# Designing a minibinder against a Pantoea fimbrial-type protein

The target was a fimbrial-type adhesion domain-containing protein from Pantoea.

Target sequence: MKLIRLRALLLFLVVTGGPVYAVSEGDTTQINVSGTIVESSACTINAATGNKIEVFFGDDVYIDKINGSDYKRTLIPIKLDCSNSAGLTMSLKINASGVGEGCNKYLCTDHEGLALKLFKDKTIDLNVGKELSFVVGKNGVATLPPSIYASPIITGAQKPKAGLFLSAATVVIDIK

Starting binder: NSSSEDENGKKKPFIFFPQILDAPLSKEQKELAKKLYKELIDKLSKENLSNKELFSIIKKESKKIKEKVKAL

The two are predicted to dock like this:
Amino acid sequence: MKLIRLRALLLFLVVTGGPVYAVSEGDTTQINVSGTIVESSACTINAATGNKIEVFFGDDVYIDKINGSDYKRTLIPIKLDCSNSAGLTMSLKINASGVGEGCNKYLCTDHEGLALKLFKDKTIDLNVGKELSFVVGKNGVATLPPSIYASPIITGAQKPKAGLFLSAATVVIDIK
Amino acid sequence: NSSSEDENGKKKPFIFFPQILDAPLSKEQKELAKKLYKELIDKLSKENLSNKELFSIIKKESKKIKEKVKAL
């Protein structure tokens, strides 16, 4: 009865005694592969590069062009391997020091009047410490987290001084 | 392997933003800055640091880097 309802699947016309039905081999091409990966909480983050990420906007960053938007908006190259967490819902966040009271939205720097604005999916505003949910794909190894970008932004009434600066943050991954 | 770990026992990576902002530096000064930043980043990425400790060290060490580059 139900096999007739599957007749759009041609399988019934040349039944070899198996279900689903058009394949002269067994029906096992639909095998659910259950490779149990017991390490349920494990994502590695940029393991191939020593568990660190470096973002350099280039030698050509001009203060007068800083706009907290598309100028020097640069991908943070987060590389996840979540092969042990396939199918789980994860959270990702970019954490930074709580030093300085203005550092709850932008990523603060050691440079007065200058911060880094974060974005998800290139253009959507992202506050420091905001949780981003994602689902680990079936292949885990090719997990694609939300794309995160950084751009310089002026935070003071006056332009920041020219010079060198350094900032830092952490990537935190948790199971939801 | 006493490096920093998250609550799952995994090392959390640091993201570093070494930058040159509109600075009138020679090519040699820029190369020194990049070298000194990379040395600092490589050192800090191996340490077990909270975000507060990391930011404090960065403020201090970045000042030293600025002084060395200026002296070149």
């Amino acid at each position: 009865m139900k096999l007739i309802r599957l007749r759009a699947l041609l399988l019934f016309l040349v039944v070899t005694g198996g279900p689903v039905y058009a394949v002269s081999e067994g029906d096992t091409t639909q095998i659910n592969v259950s490779g149990t990966i017991v390490e349920s909480s494990a994502c590695t983050i940029n393991a191939a590069t020593g568990n660190k990420i470096e973002v350099f906007f280039g030698d050509d960053v001009y203060i007068d062009k800083i706009n907290g938007s598309d100028y020097k908006r640069t991908l943070i190259p987060i590389k996840l391997d979540c092969s042990n967490s396939a199918g789980l819902t994860m959270s990702l966040k970019i954490n930074a020091s709580g030093v300085g009271e203005g550092c709850n939205k932008y990523l603060c720097t050691d440079h007065e009047g200058l911060a880094l604005k974060l974005f998800k999916d290139k253009t959507i505003d992202l506050n420091v410490g905001k949780e981003l949910s994602f689902v680990v794909g079936k292949n885990g190894v090719a997990t694609l987290p939300p794309s995160i970008y950084a751009s310089p932004i002026i935070t003071g009434a006056q332009k920041p001084k020219a010079g060198l600066f350094l900032s830092a943050a952490t990537v935190v991954i948790d199971i939801k | 392997n006493s490096s920093s770990e998250d609550e799952n026992g995994k090392k959390k990576p640091f993201i570093f933003f070494p930058q040159i902002l509109d600075a009138p530096l020679s090519k040699e000064q820029k190369e020194l800055a990049k070298k000194l930043y990379k040395e600092l980043i490589d050192k800090l990425s191996k340490e077990n640091l909270s975000n507060k400790e990391l930011f404090s060290i960065i403020k201090k060490e970045s000042k030293k880097i600025k002084e060395k580059v200026k002296a070149l």

All structures and binding effects described here were computed, not measured.

## The binder's strand and its neighbors

The first variant combined Q19M, I20P and N51D. In the binder's strand, Q19 had hydrogen-bonded to the backbone of target V55 and F57, and I20 had touched target F56 and L164; helical N51 had hydrogen-bonded to target T170. The variant ranked about the same, so the starting design remained the incumbent. M19 reached target L114 and L116 and D51 kept the T170 bond, but a salt bridge to target D59 disappeared, perhaps offsetting any gain.

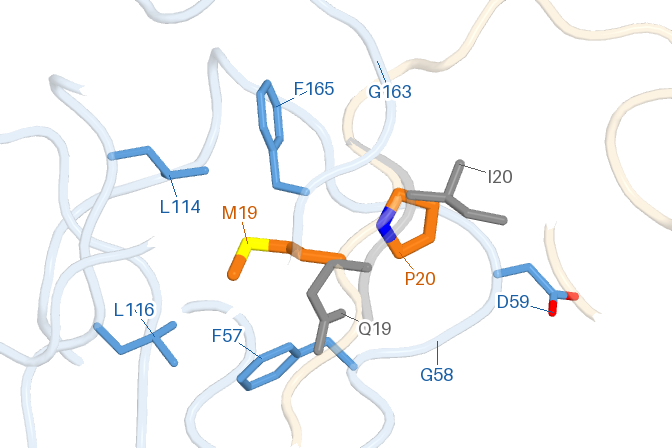
Q19M and I20P near target F57, D59 and L116, with old side chains gray, new ones orange and target residues blue. Only one of the repeated predictions is pictured each time, with dashes for its possible hydrogen bonds; the description keeps to bonds found in a majority of the models.

E7N changed a loop residue without steady contacts, while L21A shortened a side chain lying against target V61, I63, P160 and F165. The predicted effect was neutral, and neither was kept. A21 retained V61, F165 and the backbone bond to target G163, suggesting that leucine's full bulk was dispensable.

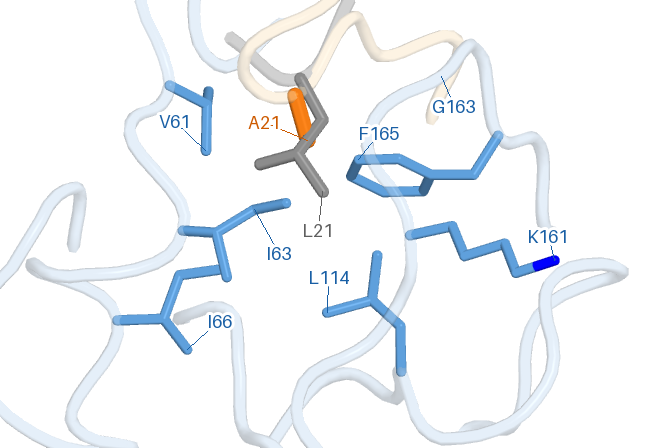
L21A beside target V61, I63 and F165.

Next came K12F, P13Y and K66L. K12 had touched target T170, P13 target I45 and N51, and helical K66 target L164. The ranking was essentially unchanged, and the incumbent stayed. Y13 added a hydrogen bond to the I45 backbone while L66 gave one up at L164, possibly an even trade.

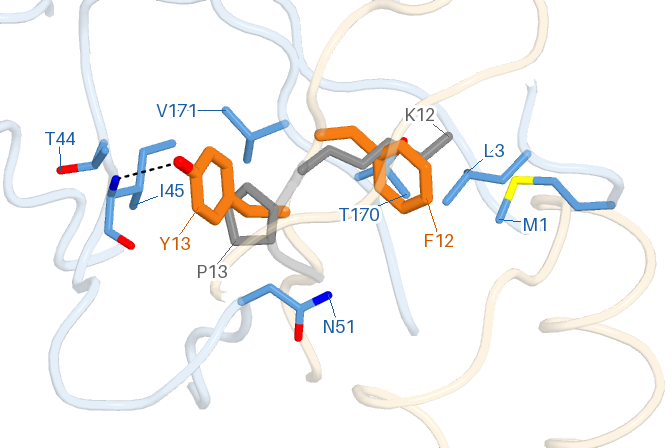
P13Y and K12F near target I45, N51 and T170.

F16W, Q19H and F55M altered residues that had contacted target A168, F57 and T109, respectively. This was a poorer predicted binder and was dropped. W16 kept its contacts, but H19 lacked glutamine's side-chain hydrogen bonds and M55 only grazed the target. Either loss could have mattered.

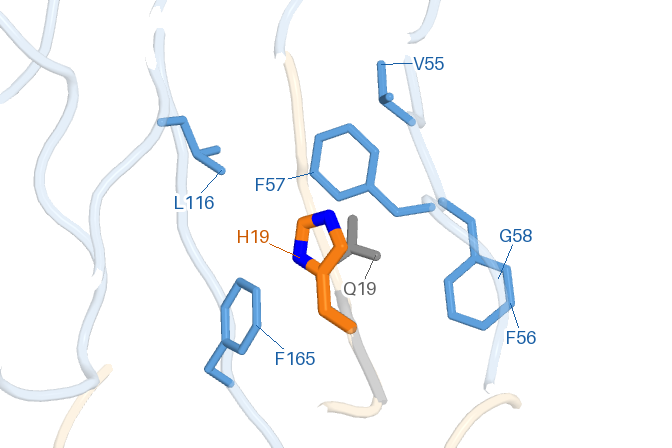
Q19H beside target V55, F57 and F165.

L21V trimmed the side chain at target V61, I63 and F165, and I58V trimmed a helical one resting on target L166 and A168. The variant ranked better and became the incumbent. V21 held those neighbors but lost target P160, and V58 touched only L166. Smaller hydrophobic groups may have let the binder settle more comfortably, though the contacts gave no clear explanation.

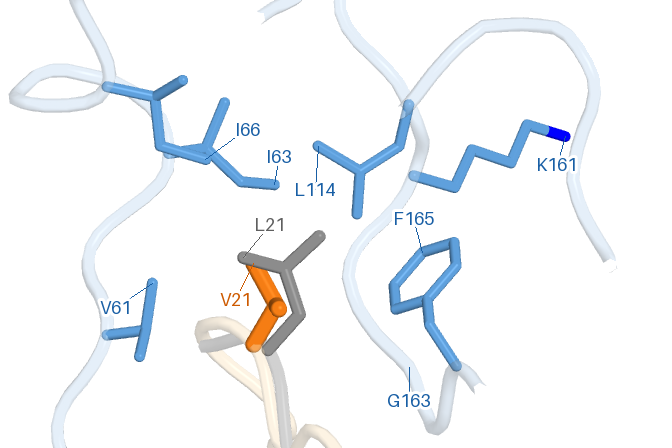
L21V among target V61, I63 and F165.

## The loop and the middle of the strand

D22S and P24A, in the loop after the strand, came with V58F. D22 had touched target Y62 and hydrogen-bonded to the I63 backbone, P24 had brushed target A162, and V58 had rested on L166. The predicted effect was strongly negative, and all were discarded. The pose shifted, and S22 kept only a backbone bond to target V61. Lost loop contacts or crowding by F58, which reached target S167 and A168, were plausible causes.

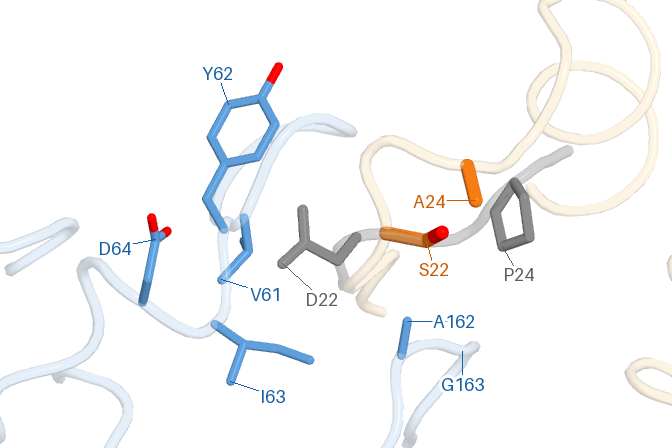
D22S and P24A near target Y62, I63 and A162.

P13M, Q19G and I20E all lay in the strand, where P13 had touched target I45 and N51, Q19 target F57 and F165, and I20 target F56, D59 and L164. The result was a better predicted binder and the new incumbent. M13 spread onto target A47, K52 and I53, while G19 kept only its backbone bond to F165. Methionine's reach may have outweighed placing E20 near the like-charged D59, but no substitution was tested alone.

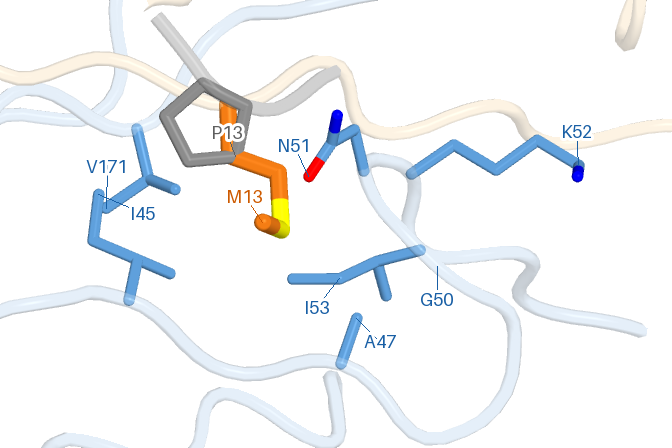
P13M beside target I45, A47, K52 and I53.

G19L, D22Y and P24M followed. G19 had paired with target F165, D22 had engaged target Y62 and I63, and P24 had barely met A162. The variant ranked worse and was set aside. Although L19 gained hydrophobic contacts with target F57, V61 and L114, Y22 lost the I63 hydrogen bond. Serine had lost it too, hinting that aspartate helped secure this loop.

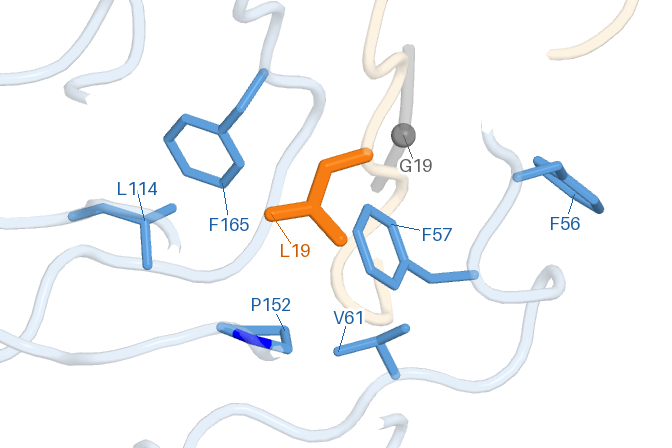
G19L among target F57, V61, L114 and F165.

P18V replaced a proline lightly touching target V55, F56, F165 and L166, and L54Y replaced a helical leucine on target A168. This far poorer predicted binder was not retained. V18, having the backbone NH that proline lacks, bonded to the backbone of target V55 and F57, but Y54 found no steady contact. The ring may have been too large for leucine's place, or proline may have usefully shaped the strand.

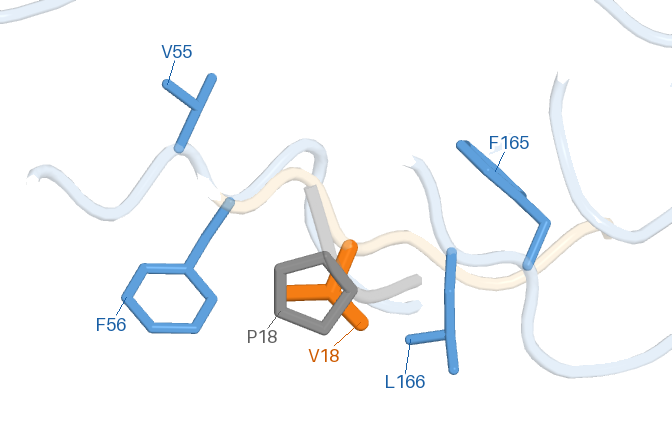
P18V near target V55, F56 and L166.

## The helices and the strand's aromatic residues

V58M and K66D both changed the second helix. V58 had lain on target L166, while K66 had formed a salt bridge with target D110 and hydrogen bonds with H111 and L164. The variant ranked far worse, leaving the incumbent in place. D66 lost every steady contact, plausibly repelled by D110, whereas uncharged leucine had been tolerated earlier. M58 extended to target S167 and A168, as F58 had, and may likewise have crowded the interface.

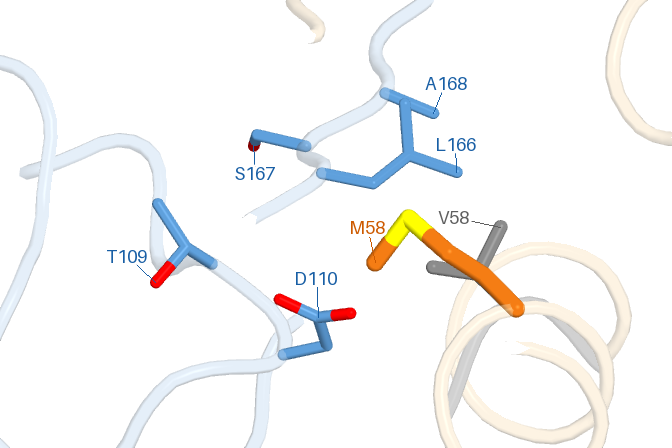
V58M beside target L166, S167 and A168.

F17Y came with A23L and N51L. F17 had sat among target V55, F57, I76, L107 and L116, A23 against target G163, and N51 hydrogen-bonded to target T170. The predicted effect was strongly negative, and the variant was rejected. In a shifted pose, Y17 kept only F57 and L51 lost the T170 bond. The hydrophobic pocket probably accommodated tyrosine's hydroxyl poorly.

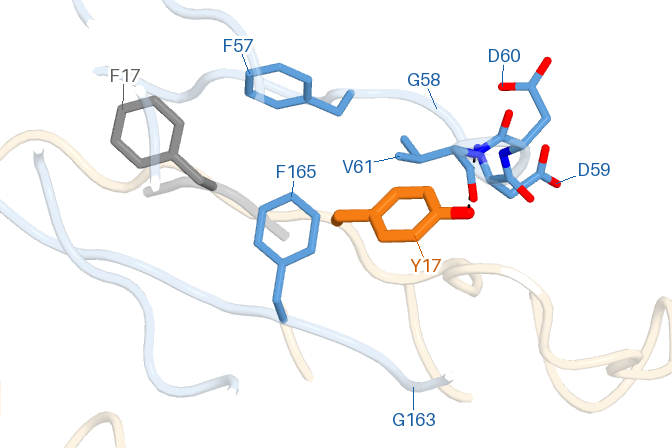
F17Y near target F57 and F165, with the old binder laid onto the new pose.

A33I enlarged a first-helix residue on target L164, and F55M removed a ring lying across target S97, G98, V99 and C108. The pair ranked worse and was dropped. I33 still touched L164, but M55 met only target T109. Both variants carrying M55 fell behind, suggesting that a broad aromatic face suited this patch.

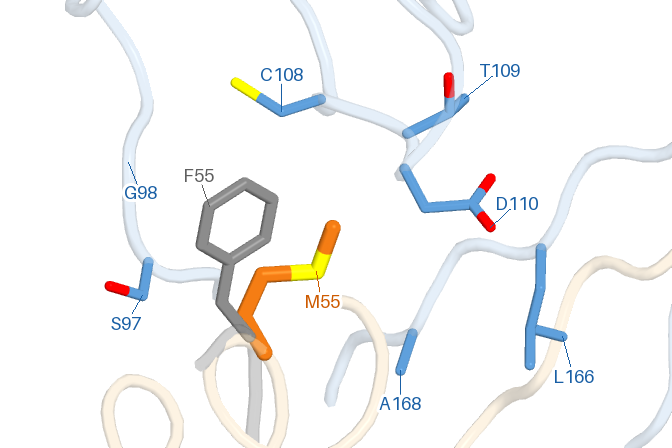
F55M near target S97, G98, C108 and T109.

F16E and F17Q made adjacent strand residues polar. F16 had touched target K52 and A168, and F17 had filled the pocket around target I76, L107 and L116. A much poorer predicted binder resulted, and it was discarded. The pose moved, with E16 near the like-charged target E54 and Q17 out of the pocket, touching target F56. Lost hydrophobic burial was the likely cost.

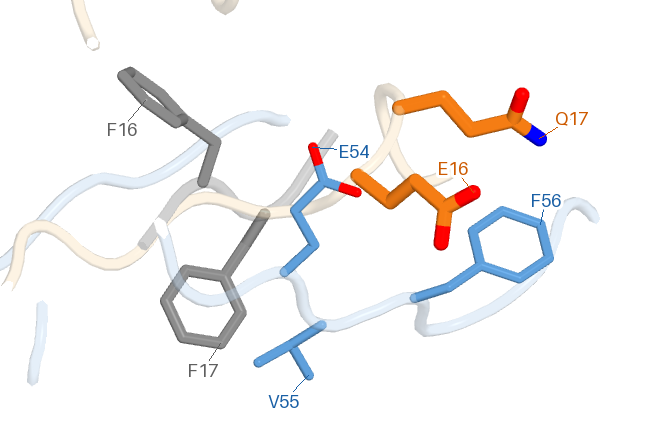
F17Q and F16E near target E54, V55 and F56, with the old binder laid onto the new pose.

## Along the strand and its flanks

K10Y, F16M and P18L were tried together. K10 had formed a salt bridge with target D174, F16 had touched target K52 and A168, and P18 had grazed target F56 and L166. The variant ranked far worse and was not kept. Y10 lost the salt bridge, and M16 traded its side-chain partners for L166. L18 gained the same backbone bonds as V18, so extra strand pairing did not appear to guarantee improvement.

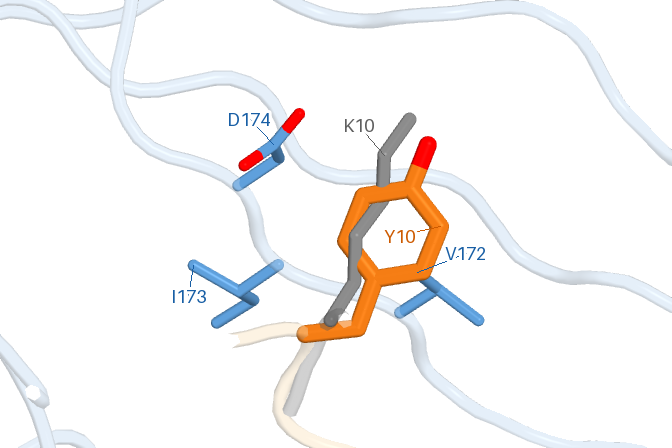
K10Y beside target V172, I173 and D174.

A23G removed a methyl group at target G163, while L54R put a charge where leucine had met target A168. The predicted effect was negative, and the incumbent stood. G23 bonded to the backbone of target D59 instead, and R54 barely reached A168 and T170. Like tyrosine, arginine seemed a poor match for this small nonpolar spot.

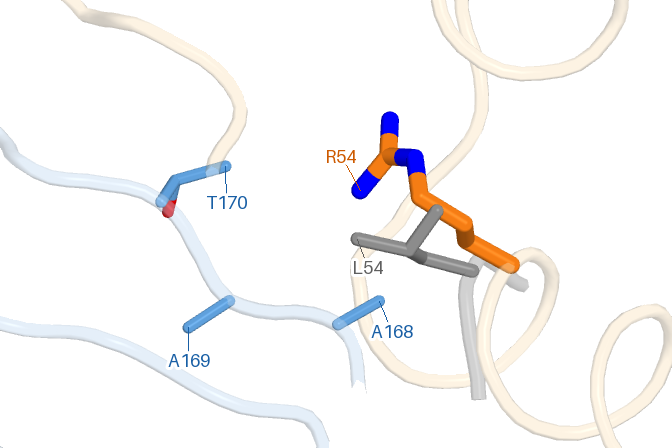
L54R near target A168 and T170.

K12V and F14P in the strand accompanied helical S62M. K12 had only brushed target V172 and its neighbors, F14 had touched target T170, and S62 had contacted target L166 and hydrogen-bonded to D110. The variant ranked better and became the incumbent. V12 settled on V172, and P14 met target K52 while keeping the backbone bond to I53. M62 lost its hydrogen bond but covered target L164, F165 and L166. Added hydrophobic packing probably helped, though the credit could not be divided.

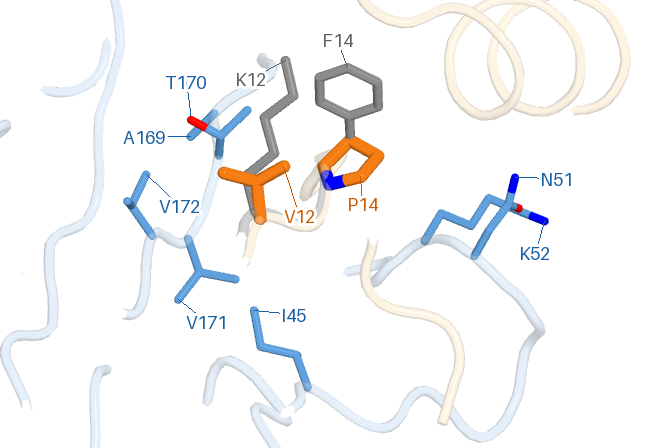
F14P and K12V near target K52, T170 and V172.

## What the target wants from a binder

The best design carried K12V, P13M, F14P, Q19G, I20E, L21V, I58V and S62M. It ranked far better than the start, with a confidently predicted interface.

Final binder: NSSSEDENGKKVMPIFFPGEVDAPLSKEQKELAKKLYKELIDKLSKENLSNKELFSIVKKEMKKIKEKVKAL

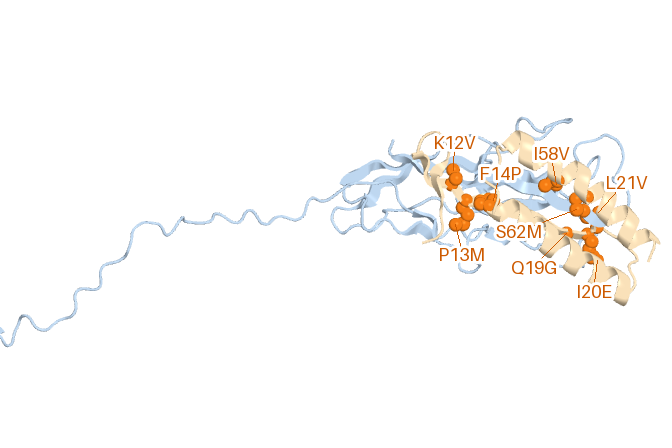
The final complex, with the target pale blue, the binder pale orange and side chains differing from the start as orange spheres.

The predictions favored a binder strand pairing with target I53 and V55 on one side and the stretch from G163 to I173 on the other. Its apparent anchor was F17 in the hydrophobic pocket, supported by I15 and F16. Valine at binder positions 12 and 21, methionine at 13, proline at 14 and 18, and glycine at 19 suited the best design, followed by D22 and A23 in the loop.

On the second helix, the predictions favored leucine at 54, an aromatic ring at 55, a small hydrophobic group at 58, methionine at 62 and lysine at 66, facing target D110. They disfavored variants with polar groups at 17, long or bulky side chains at 54 or 58, an acid at 16 or 66, or replacements for P18 or D22. Because substitutions always came in groups, each of these preferences remained an inference.